Fitting a nanobody to a Calx-beta domain

How does a binder grip a surface that offers exposed strand backbone, small polar side chains and scattered nonpolar patches? It must pay for the water it displaces with well-placed hydrogen bonds and close packing. That is the problem on this Calx-beta domain-containing protein from Paenibacillus. All structures and binding outcomes here come from computation, and none was measured.

Target: MAVFAYSTGSVLKTAATPAEVQVTINNRTTSTQLYRVIVWDTSVGVKTPISDSNQQTVAGNNTARFSVAVGNATLTAATLFEVEIRVSDEHMAPFAELVFTPGVAGGAVRTDTIYPGQFLVNNDPNGTP

Starting nanobody: QVQLQESGGGLVQPGGSLRLSCAASGDTSGIYAYGWYRQAPGHQRELVAVKKDRDRIYYTESVKGRFTISRDNARKMVYLQMNSLKPEDTAVYYCNAVKYIGEDNYVGDEAYWGQGTQVTVSS

Structure prediction before any mutation:
Amino acid sequence: MAVFAYSTGSVLKTAATPAEVQVTINNRTTSTQLYRVIVWDTSVGVKTPISDSNQQTVAGNNTARFSVAVGNATLTAATLFEVEIRVSDEHMAPFAELVFTPGVAGGAVRTDTIYPGQFLVNNDPNGTP
Amino acid sequence: QVQLQESGGGLVQPGGSLRLSCAASGDTSGIYAYGWYRQAPGHQRELVAVKKDRDRIYYTESVKGRFTISRDNARKMVYLQMNSLKPEDTAVYYCNAVKYIGEDNYVGDEAYWGQGTQVTVSS
């Protein structure tokens, strides 16, 4: 089974800054497809999962959403994290929005948007989503 | 829906100790991380400690070596042992839990908060 992995790479975050992740996946095929979203803590050498959707399905011509809430303390603790989106077809269109809320009063909210063409993409013909 | 209730706050002298407790009730299936935050007057709520599992524990730098987060899964309790307390630790302490949710074409997590317990470190 072919797997297409989309990755933001490691995203830098000031320590203890609250953050939120929103992922939308658009299944542009006519059949049910598989997806999995993993948000990795990459703050140290070993990657560990912050949040993992596990394997999920999305019907043809439908969309799916995955989120990590701003109250997720493990994400807040991370100084580097990665959003990885694994899909079963290359015609799935992932979108990610990363929202950072400052830890001081009056600080500006920062939002990073990652459109489908901005991810690093790997093909793994022997992988699983 | 999850309810969190903190207890164990109070007034303590510098150098003293307190143990905060947080009881989780309601639909607690799917909770995979607990944390403690604090908020001092005029400051934003800040992360103090989070525990996901035995090996993935975070403490903010100012409390490392002094505070310990622990869990009792059977009793659905989480604790924050606070030693060597300083005036700078004065704050309302909030328990936090993160629960995995999934419905229809939406999968993710949800965060729950307690109402807070006051800790005051003063001579």
């Amino acid at each position: 089974m072919a797997v297409f992995a989309y990755s933001t790479g490691s995203v830098l975050k000031t320590a203890a800054t609250p953050a939120e992740v929103q992922v939308t996946i658009n299944n542009r095929t006519t059949s049910t497809q598989l997806y999995r979203v993993i948000v990795w803590d990459t703050s140290v050498g070993v990657k560990t999962p912050i949040s993992d959707s596990n394997q999920q399905t999305v019907a043809g011509n439908n969309t799916a959403r995955f989120s990590v809430a701003v109250g997720n303390a493990t994400l807040t603790a991370a100084t580097l994290f990665e959003v990885e989106i694994r899909v079963s077809d290359e015609h799935m269109a992932p979108f990610a929005e990363l929202v950072f809320t400052p830890g001081v009063a009056g600080g500006a909210v920062r939002t990073d948007t990652i459109y489908p063409g901005q991810f690093l993409v790997n093909n793994d013909p022997n992988g699983t989503p | 829906q999850v309810q969190l209730q903190e207890s164990g706050g109070g007034l303590v002298q510098p150098g003293g100790s307190l143990r905060l407790s947080c009881a989780a009730s309601g639909d607690t299936s799917g909770i995979y991380a607990y944390g403690w935050y604090r908020q001092a007057p005029g400051h934003q709520r800040e992360l103090v400690a989070v525990k996901k599992d035995r090996d993935r524990i975070y403490y903010t730098e100012s409390v490392k070596g002094r505070f310990t987060i622990s869990r009792d899964n059977a009793r659905k309790m989480v604790y924050l042992q606070m030693n060597s307390l300083k005036p700078e630790d004065t704050a309302v302490y909030y328990c936090n839990a993160v629960k995995y949710i999934g419905e229809d074409n939406y999968v993710g997590d949800e965060a729950y908060w307690g109402q807070g317990t006051q800790v005051t470190v003063s001579s």

Numbering runs sequentially along each chain, not by an antibody scheme. The nanobody's CDR3 loop pairs with the target strand at Arg65 and Ser67, while its framework and CDR2 cover the target helix around Ala73. Replacements are always in the binder, and each mutant is compared with the working design, the best so far.

What does Tyr100→Ile do, given that the tyrosine hydrogen-bonds to target Gln56 and the Ser53 backbone?

Result: Predicted binding is improved, and this becomes the working design. Isoleucine only grazes target Ser51 to Ser53 and Phe66, but binder Tyr32 gains a bond to Ser51. The smaller side chain may let its neighbours settle closer.

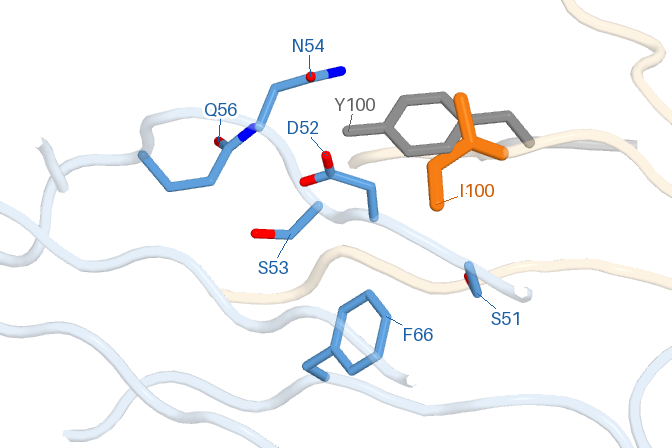
Tyr100→Ile near target Ser53, Gln56 and Phe66, with the old side chain gray, the new one orange and the target blue. Dashes in these pictures mark polar contacts in a single prediction; the text goes by what most predictions agree on, which may be fewer bonds.

Binder Asp109 pairs with the target's Ser67 backbone, rests on Val68 and Ala69, and hydrogen-bonds to Asn72 and the Ala69 backbone. What follows from Asp109→Tyr?

Result: Predicted binding is greatly reduced, with no reliable placement on the target. A large ring probably cannot reproduce the short carboxylate's bonds.

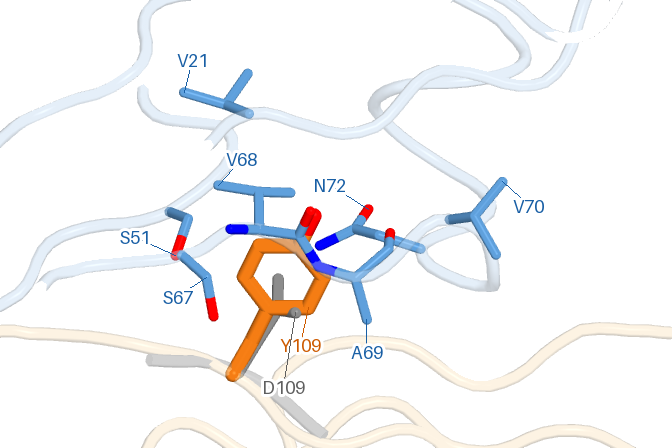
Asp109→Tyr, overlaid on the earlier pose, near target Ser67, Ala69 and Asn72.

How about Asp109→Ile with Tyr32→Thr, whose tyrosine bonds to target Ser51 and Asn72?

Result: The complex becomes uncertain and predicted binding is sharply reduced. Both replacements remove partners of Asn72, so either could be responsible.

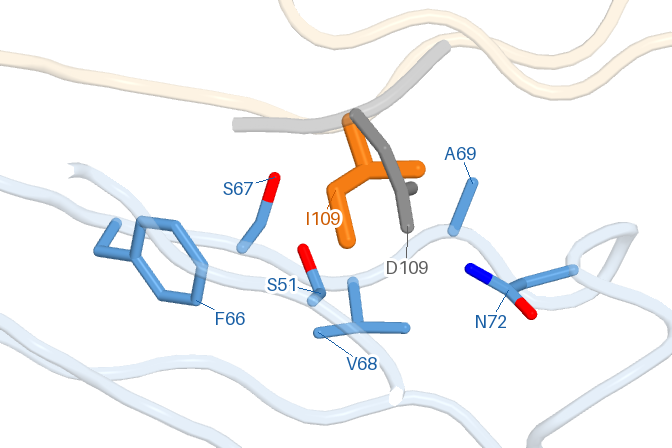
Asp109→Ile, overlaid on the earlier pose, near target Ser51 and Asn72.

Threonine is small and polar. What happens when Asp109→Thr accompanies Tyr58→Arg, at a ring resting on target Ala77?

Result: Predicted binding is again greatly reduced, without a dependable pose. A hydroxyl may be a poor substitute for the carboxylate, though the arginine could also contribute.

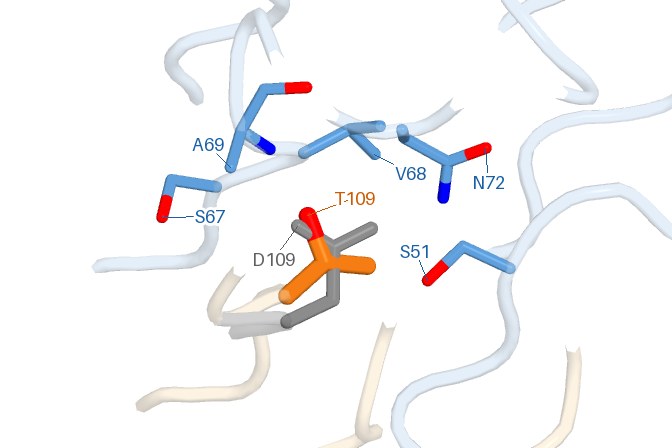
Asp109→Thr, overlaid on the earlier pose, near target Ser67 and Asn72.

How does Asp109→Met alone fare, placing a flexible chain beside target Val68 and Asn72?

Result: No convincing complex forms, and predicted binding is heavily reduced. Flexibility apparently cannot make up for lost polar bonds.

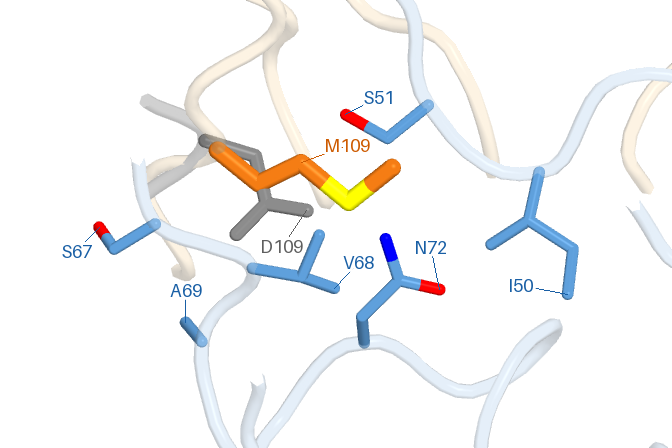
Asp109→Met, overlaid on the earlier pose, near target Val68 and Asn72.

Binder Asn105 bonds backbone to backbone with target Arg65. What comes of Asn105→Thr?

Result: Predicted binding is essentially unchanged, and the working design stays. Threonine keeps that bond, which needs no particular side chain. Binder Asp104 gains hydrogen bonds while some packing elsewhere fades.

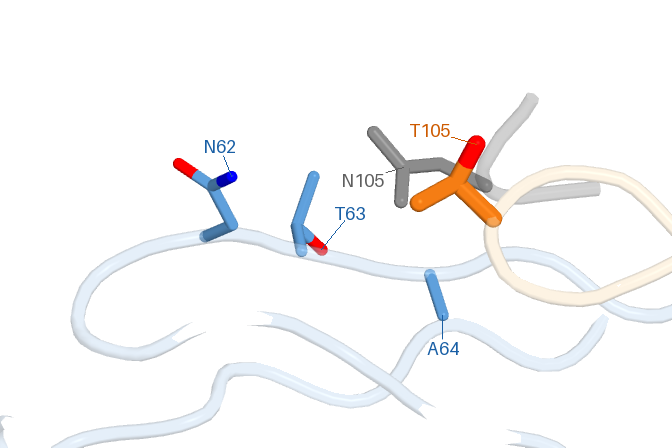
Asn105→Thr beside target Asn62, Thr63 and Ala64.

What about Val98→Gln, Val107→Glu, Gly108→His and Asp109→Val together? Besides the aspartate's contacts, Val98 touches target Asn72, Gly108 skims Phe66 and Ser67, and Val107 pairs with the strand while packing against Ser53, Gln56 and Phe66.

Result: Predicted binding is greatly reduced and the placement is unreliable. Losing Asp109 may suffice, although a charge against Phe66 could add to the cost.

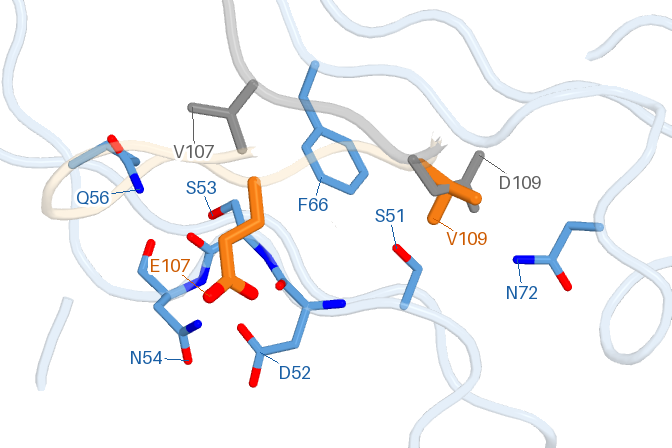
Val107→Glu and Asp109→Val, overlaid on the earlier pose, near target Gln56, Phe66 and Asn72.

Another mutant combines Tyr32→Phe, Val107→Leu and Asp109→Trp with Ala111→Asn, where alanine meets target Gly71. How does it compare?

Result: With no trustworthy pose, predicted binding is far reduced. Tryptophan at 109 is a likely cause, so little can be learned about the other replacements.

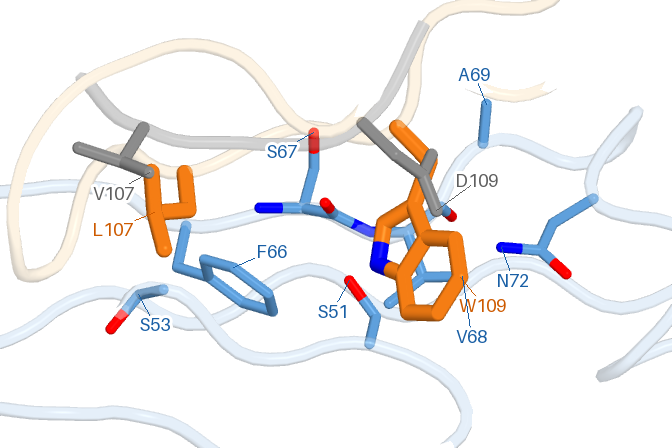
Asp109→Trp and Val107→Leu, overlaid on the earlier pose, near target Phe66, Ser67 and Asn72.

Binder Val50 touches target Ala73, Tyr58 touches Ala77, Tyr32 bonds to Ser51 and Asn72, and Val107 lies on Phe66. What is the effect of Tyr32→Lys, Val50→Ala, Tyr58→Gln and Val107→Ala?

Result: Predicted binding is greatly reduced, and the pose is doubtful even with Asp109 present. Thinning several contacts at once may explain it.

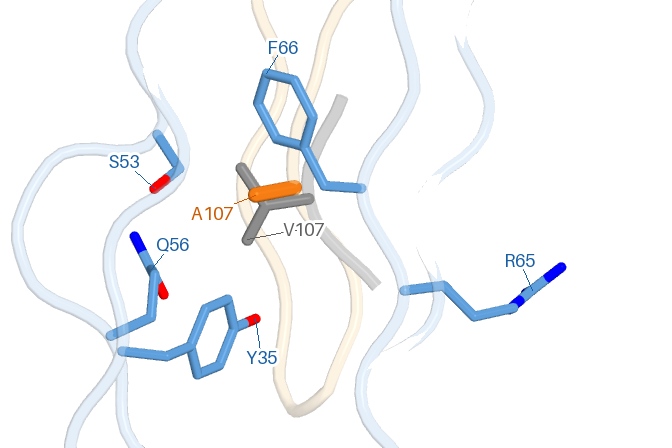
Val107→Ala near target Ser53, Gln56 and Phe66.

Tyr32→Phe by itself removes the hydroxyl that bonds to target Ser51 and Asn72. What does that change?

Result: Predicted binding is improved, giving a new working design. Phenylalanine makes only glancing contact, but binder Ile100 now packs against target Phe66, and binder Asp104 bonds through its backbone to target Tyr35 and Gln56. The hydroxyl seems dispensable, and the gain may come from CDR3 settling.

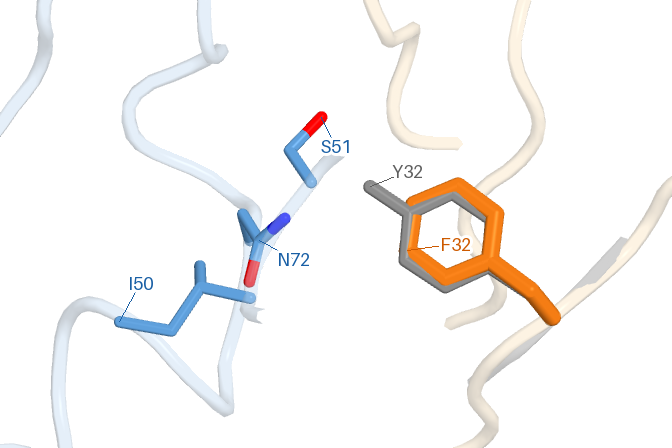
Tyr32→Phe beside target Ile50, Ser51 and Asn72.

Binder Glu103 brushes target Gln56, and Asn105 now also bonds to the Thr63 backbone. How do Glu103→Asp and Asn105→Leu perform?

Result: Predicted binding is reduced. Asp103 makes no lasting contact, and leucine keeps the Arg65 pairing but not the Thr63 bond. Binder Asp104 also loses bonds, suggesting that the pair unsettles the loop tip.

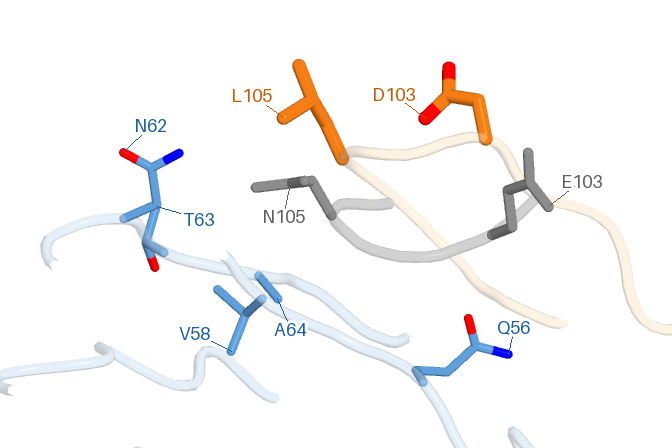
Asn105→Leu and Glu103→Asp near target Gln56 and Thr63.

What about Lys52→Tyr with Ile100→Lys, where the original lysine touches target Pro49 and bonds to its backbone, and the isoleucine meets Phe66?

Result: Predicted binding is greatly reduced, and the nanobody shifts. Tyr52 bonds to target Thr74, Lys100 finds no stable partner, and contacts with Gly71, Ala73 and Ala77 are lost. Either the bulk or the new charge could be displacing it.

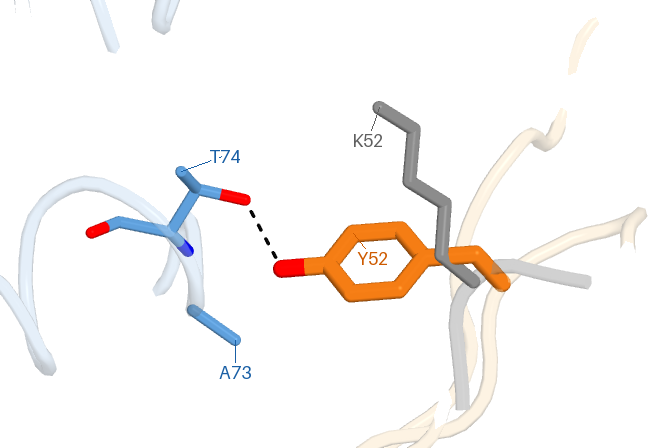
Lys52→Tyr near target Ala73 and Thr74, with the old binder overlaid on the new pose.

Binder residues 50, 52, 58 and 106 touch target Ala73, Pro49, Ala77 and Arg65, respectively. What do Val50→Ala, Lys52→Thr, Tyr58→His and Tyr106→Arg do?

Result: Predicted binding is about unchanged, so none is kept. Ala50 and His58 preserve the helix contacts, Thr52 meets target Thr74, and Arg106 brings a like charge near Arg65. These positions seem tolerant, though gains and losses may cancel.

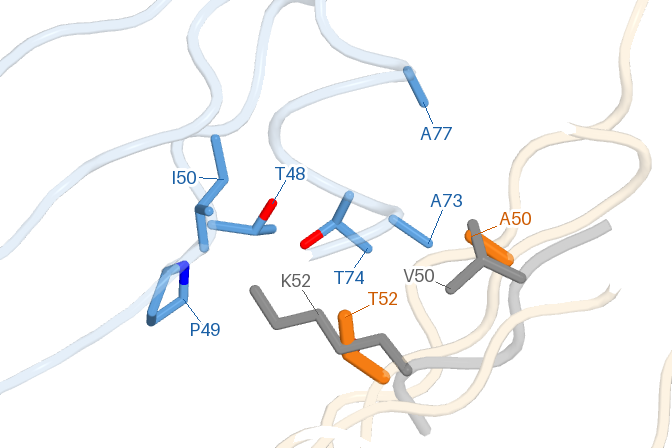
Lys52→Thr and Val50→Ala near target Pro49, Ala73 and Thr74.

How does Phe32→Arg fare with Lys52→Met, Asp104→Gly and Ala111→Val? The ring skims target Ser51, the lysine holds Pro49, the aspartate bonds to Tyr35, Gln56 and Thr57, and the alanine touches Gly71.

Result: Predicted binding is improved, and all four enter the working design. Arg32 lies against target Pro49, Met52 against Thr74 and Val111 against Gly71. Gly104 gives up Thr57 but keeps the backbone bonds to Tyr35 and Gln56. Better packing is plausible, but no single replacement can be credited.

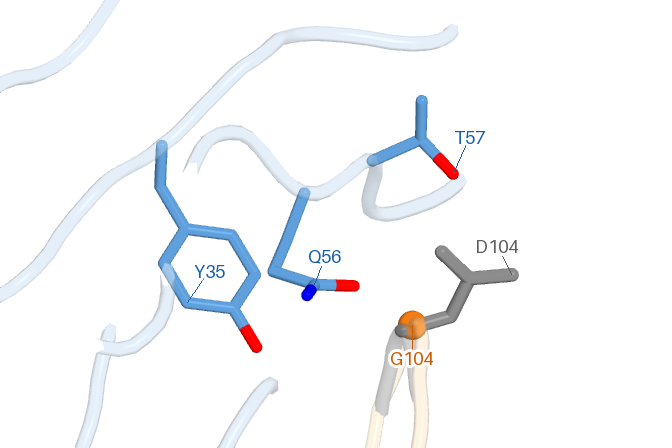
Asp104→Gly beside target Tyr35, Gln56 and Thr57.

Binder Ala33 hardly reaches target Thr74, while Gly104 makes those backbone bonds. What follows from Ala33→Thr and Gly104→Ile?

Result: Predicted binding is effectively unchanged, and neither is retained. Thr33 stays marginal and Ile104 loses its hold, while binder Asn105 gains packing on target Thr63 and Ala64, perhaps compensating.

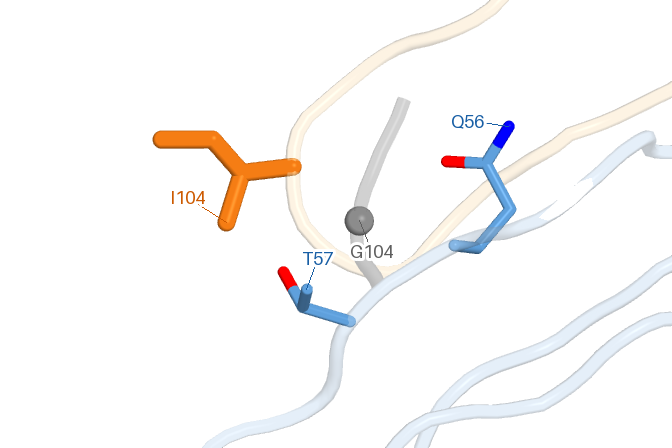
Gly104→Ile near target Gln56 and Thr57.

What happens with Val98→Asp and Asn105→Arg, where valine rests against target Asn72 and asparagine pairs with the Arg65 backbone?

Result: Predicted binding is improved, and both carry forward. Asp98 hydrogen-bonds to target Asn72, whose amide suits a carboxylate. Arg105 keeps the pairing and bonds to the Thr63 backbone, while binder Arg32 moves to Ile50 and Ser51. The added polar bonds probably help, though the two effects cannot be separated.

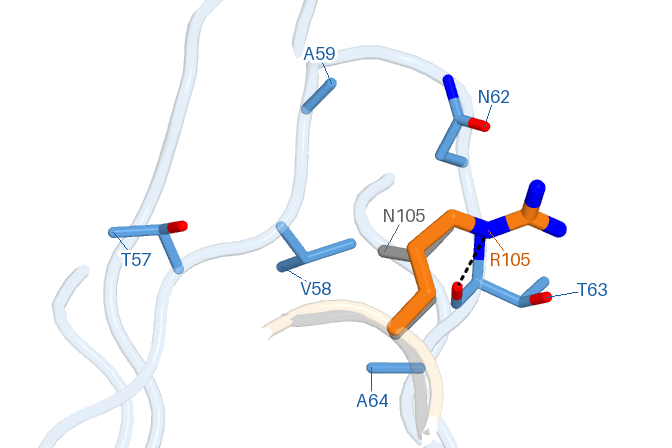
Asn105→Arg near target Asn62, Thr63 and Ala64.

Binder Gly35 lies just within reach of target Ala73, and Asp98 bonds to Asn72. How do Gly35→Leu and Asp98→Tyr fare?

Result: Predicted binding is greatly reduced, leaving no credible pose. Both add bulk near the start of the target helix, so crowding is likely.

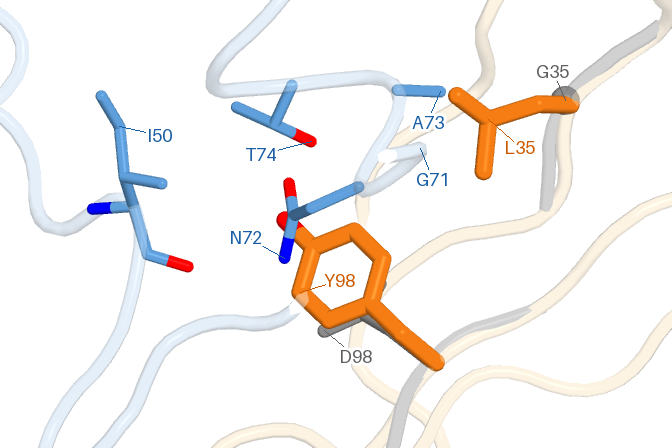
Asp98→Tyr and Gly35→Leu, overlaid on the earlier pose, near target Asn72 and Ala73.

The best design overall carries Tyr32→Arg, Lys52→Met, Val98→Asp, Tyr100→Ile, Asp104→Gly, Asn105→Arg and Ala111→Val. Its predicted binding is greatly improved over the start, with a confidently modelled interface.

Final nanobody: QVQLQESGGGLVQPGGSLRLSCAASGDTSGIRAYGWYRQAPGHQRELVAVKMDRDRIYYTESVKGRFTISRDNARKMVYLQMNSLKPEDTAVYYCNADKIIGEGRYVGDEVYWGQGTQVTVSS

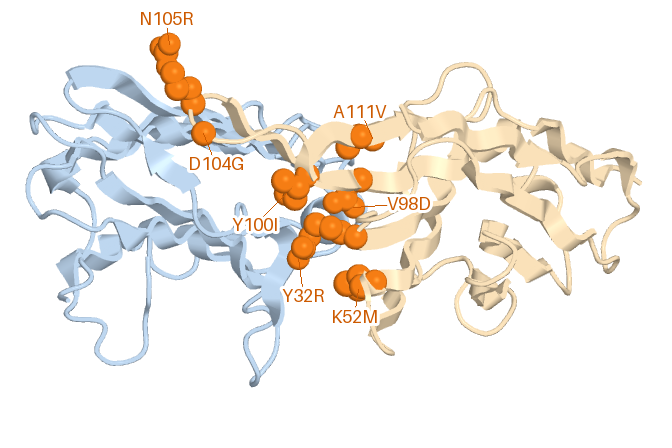
The final complex, with the target pale blue, the binder pale orange and changed side chains as orange spheres.

What does this target want? The predictions favor a CDR3 that pairs its backbone with the target strand through binder positions 105, 107 and 109. Aspartate at 109, bonding to target Ser51 and Asn72, is the clearest preference, since every mutant lacking it loses its pose. Compact nonpolar residues at binder 100 and 107 suit target Phe66, and binder Tyr37, Leu47, Val50 and Tyr58 cover the helix. Asp98 beside target Asn72, Arg32 and Arg105 reaching backbone, and Met52 and Val111 providing packing are also favored, though each arrived with other replacements.

The predictions argue against replacing Asp109 or thinning several packing contacts together. Less certainly, they disfavor bulky rings at binder 52 or 98, leucine at 35 and lysine at 100.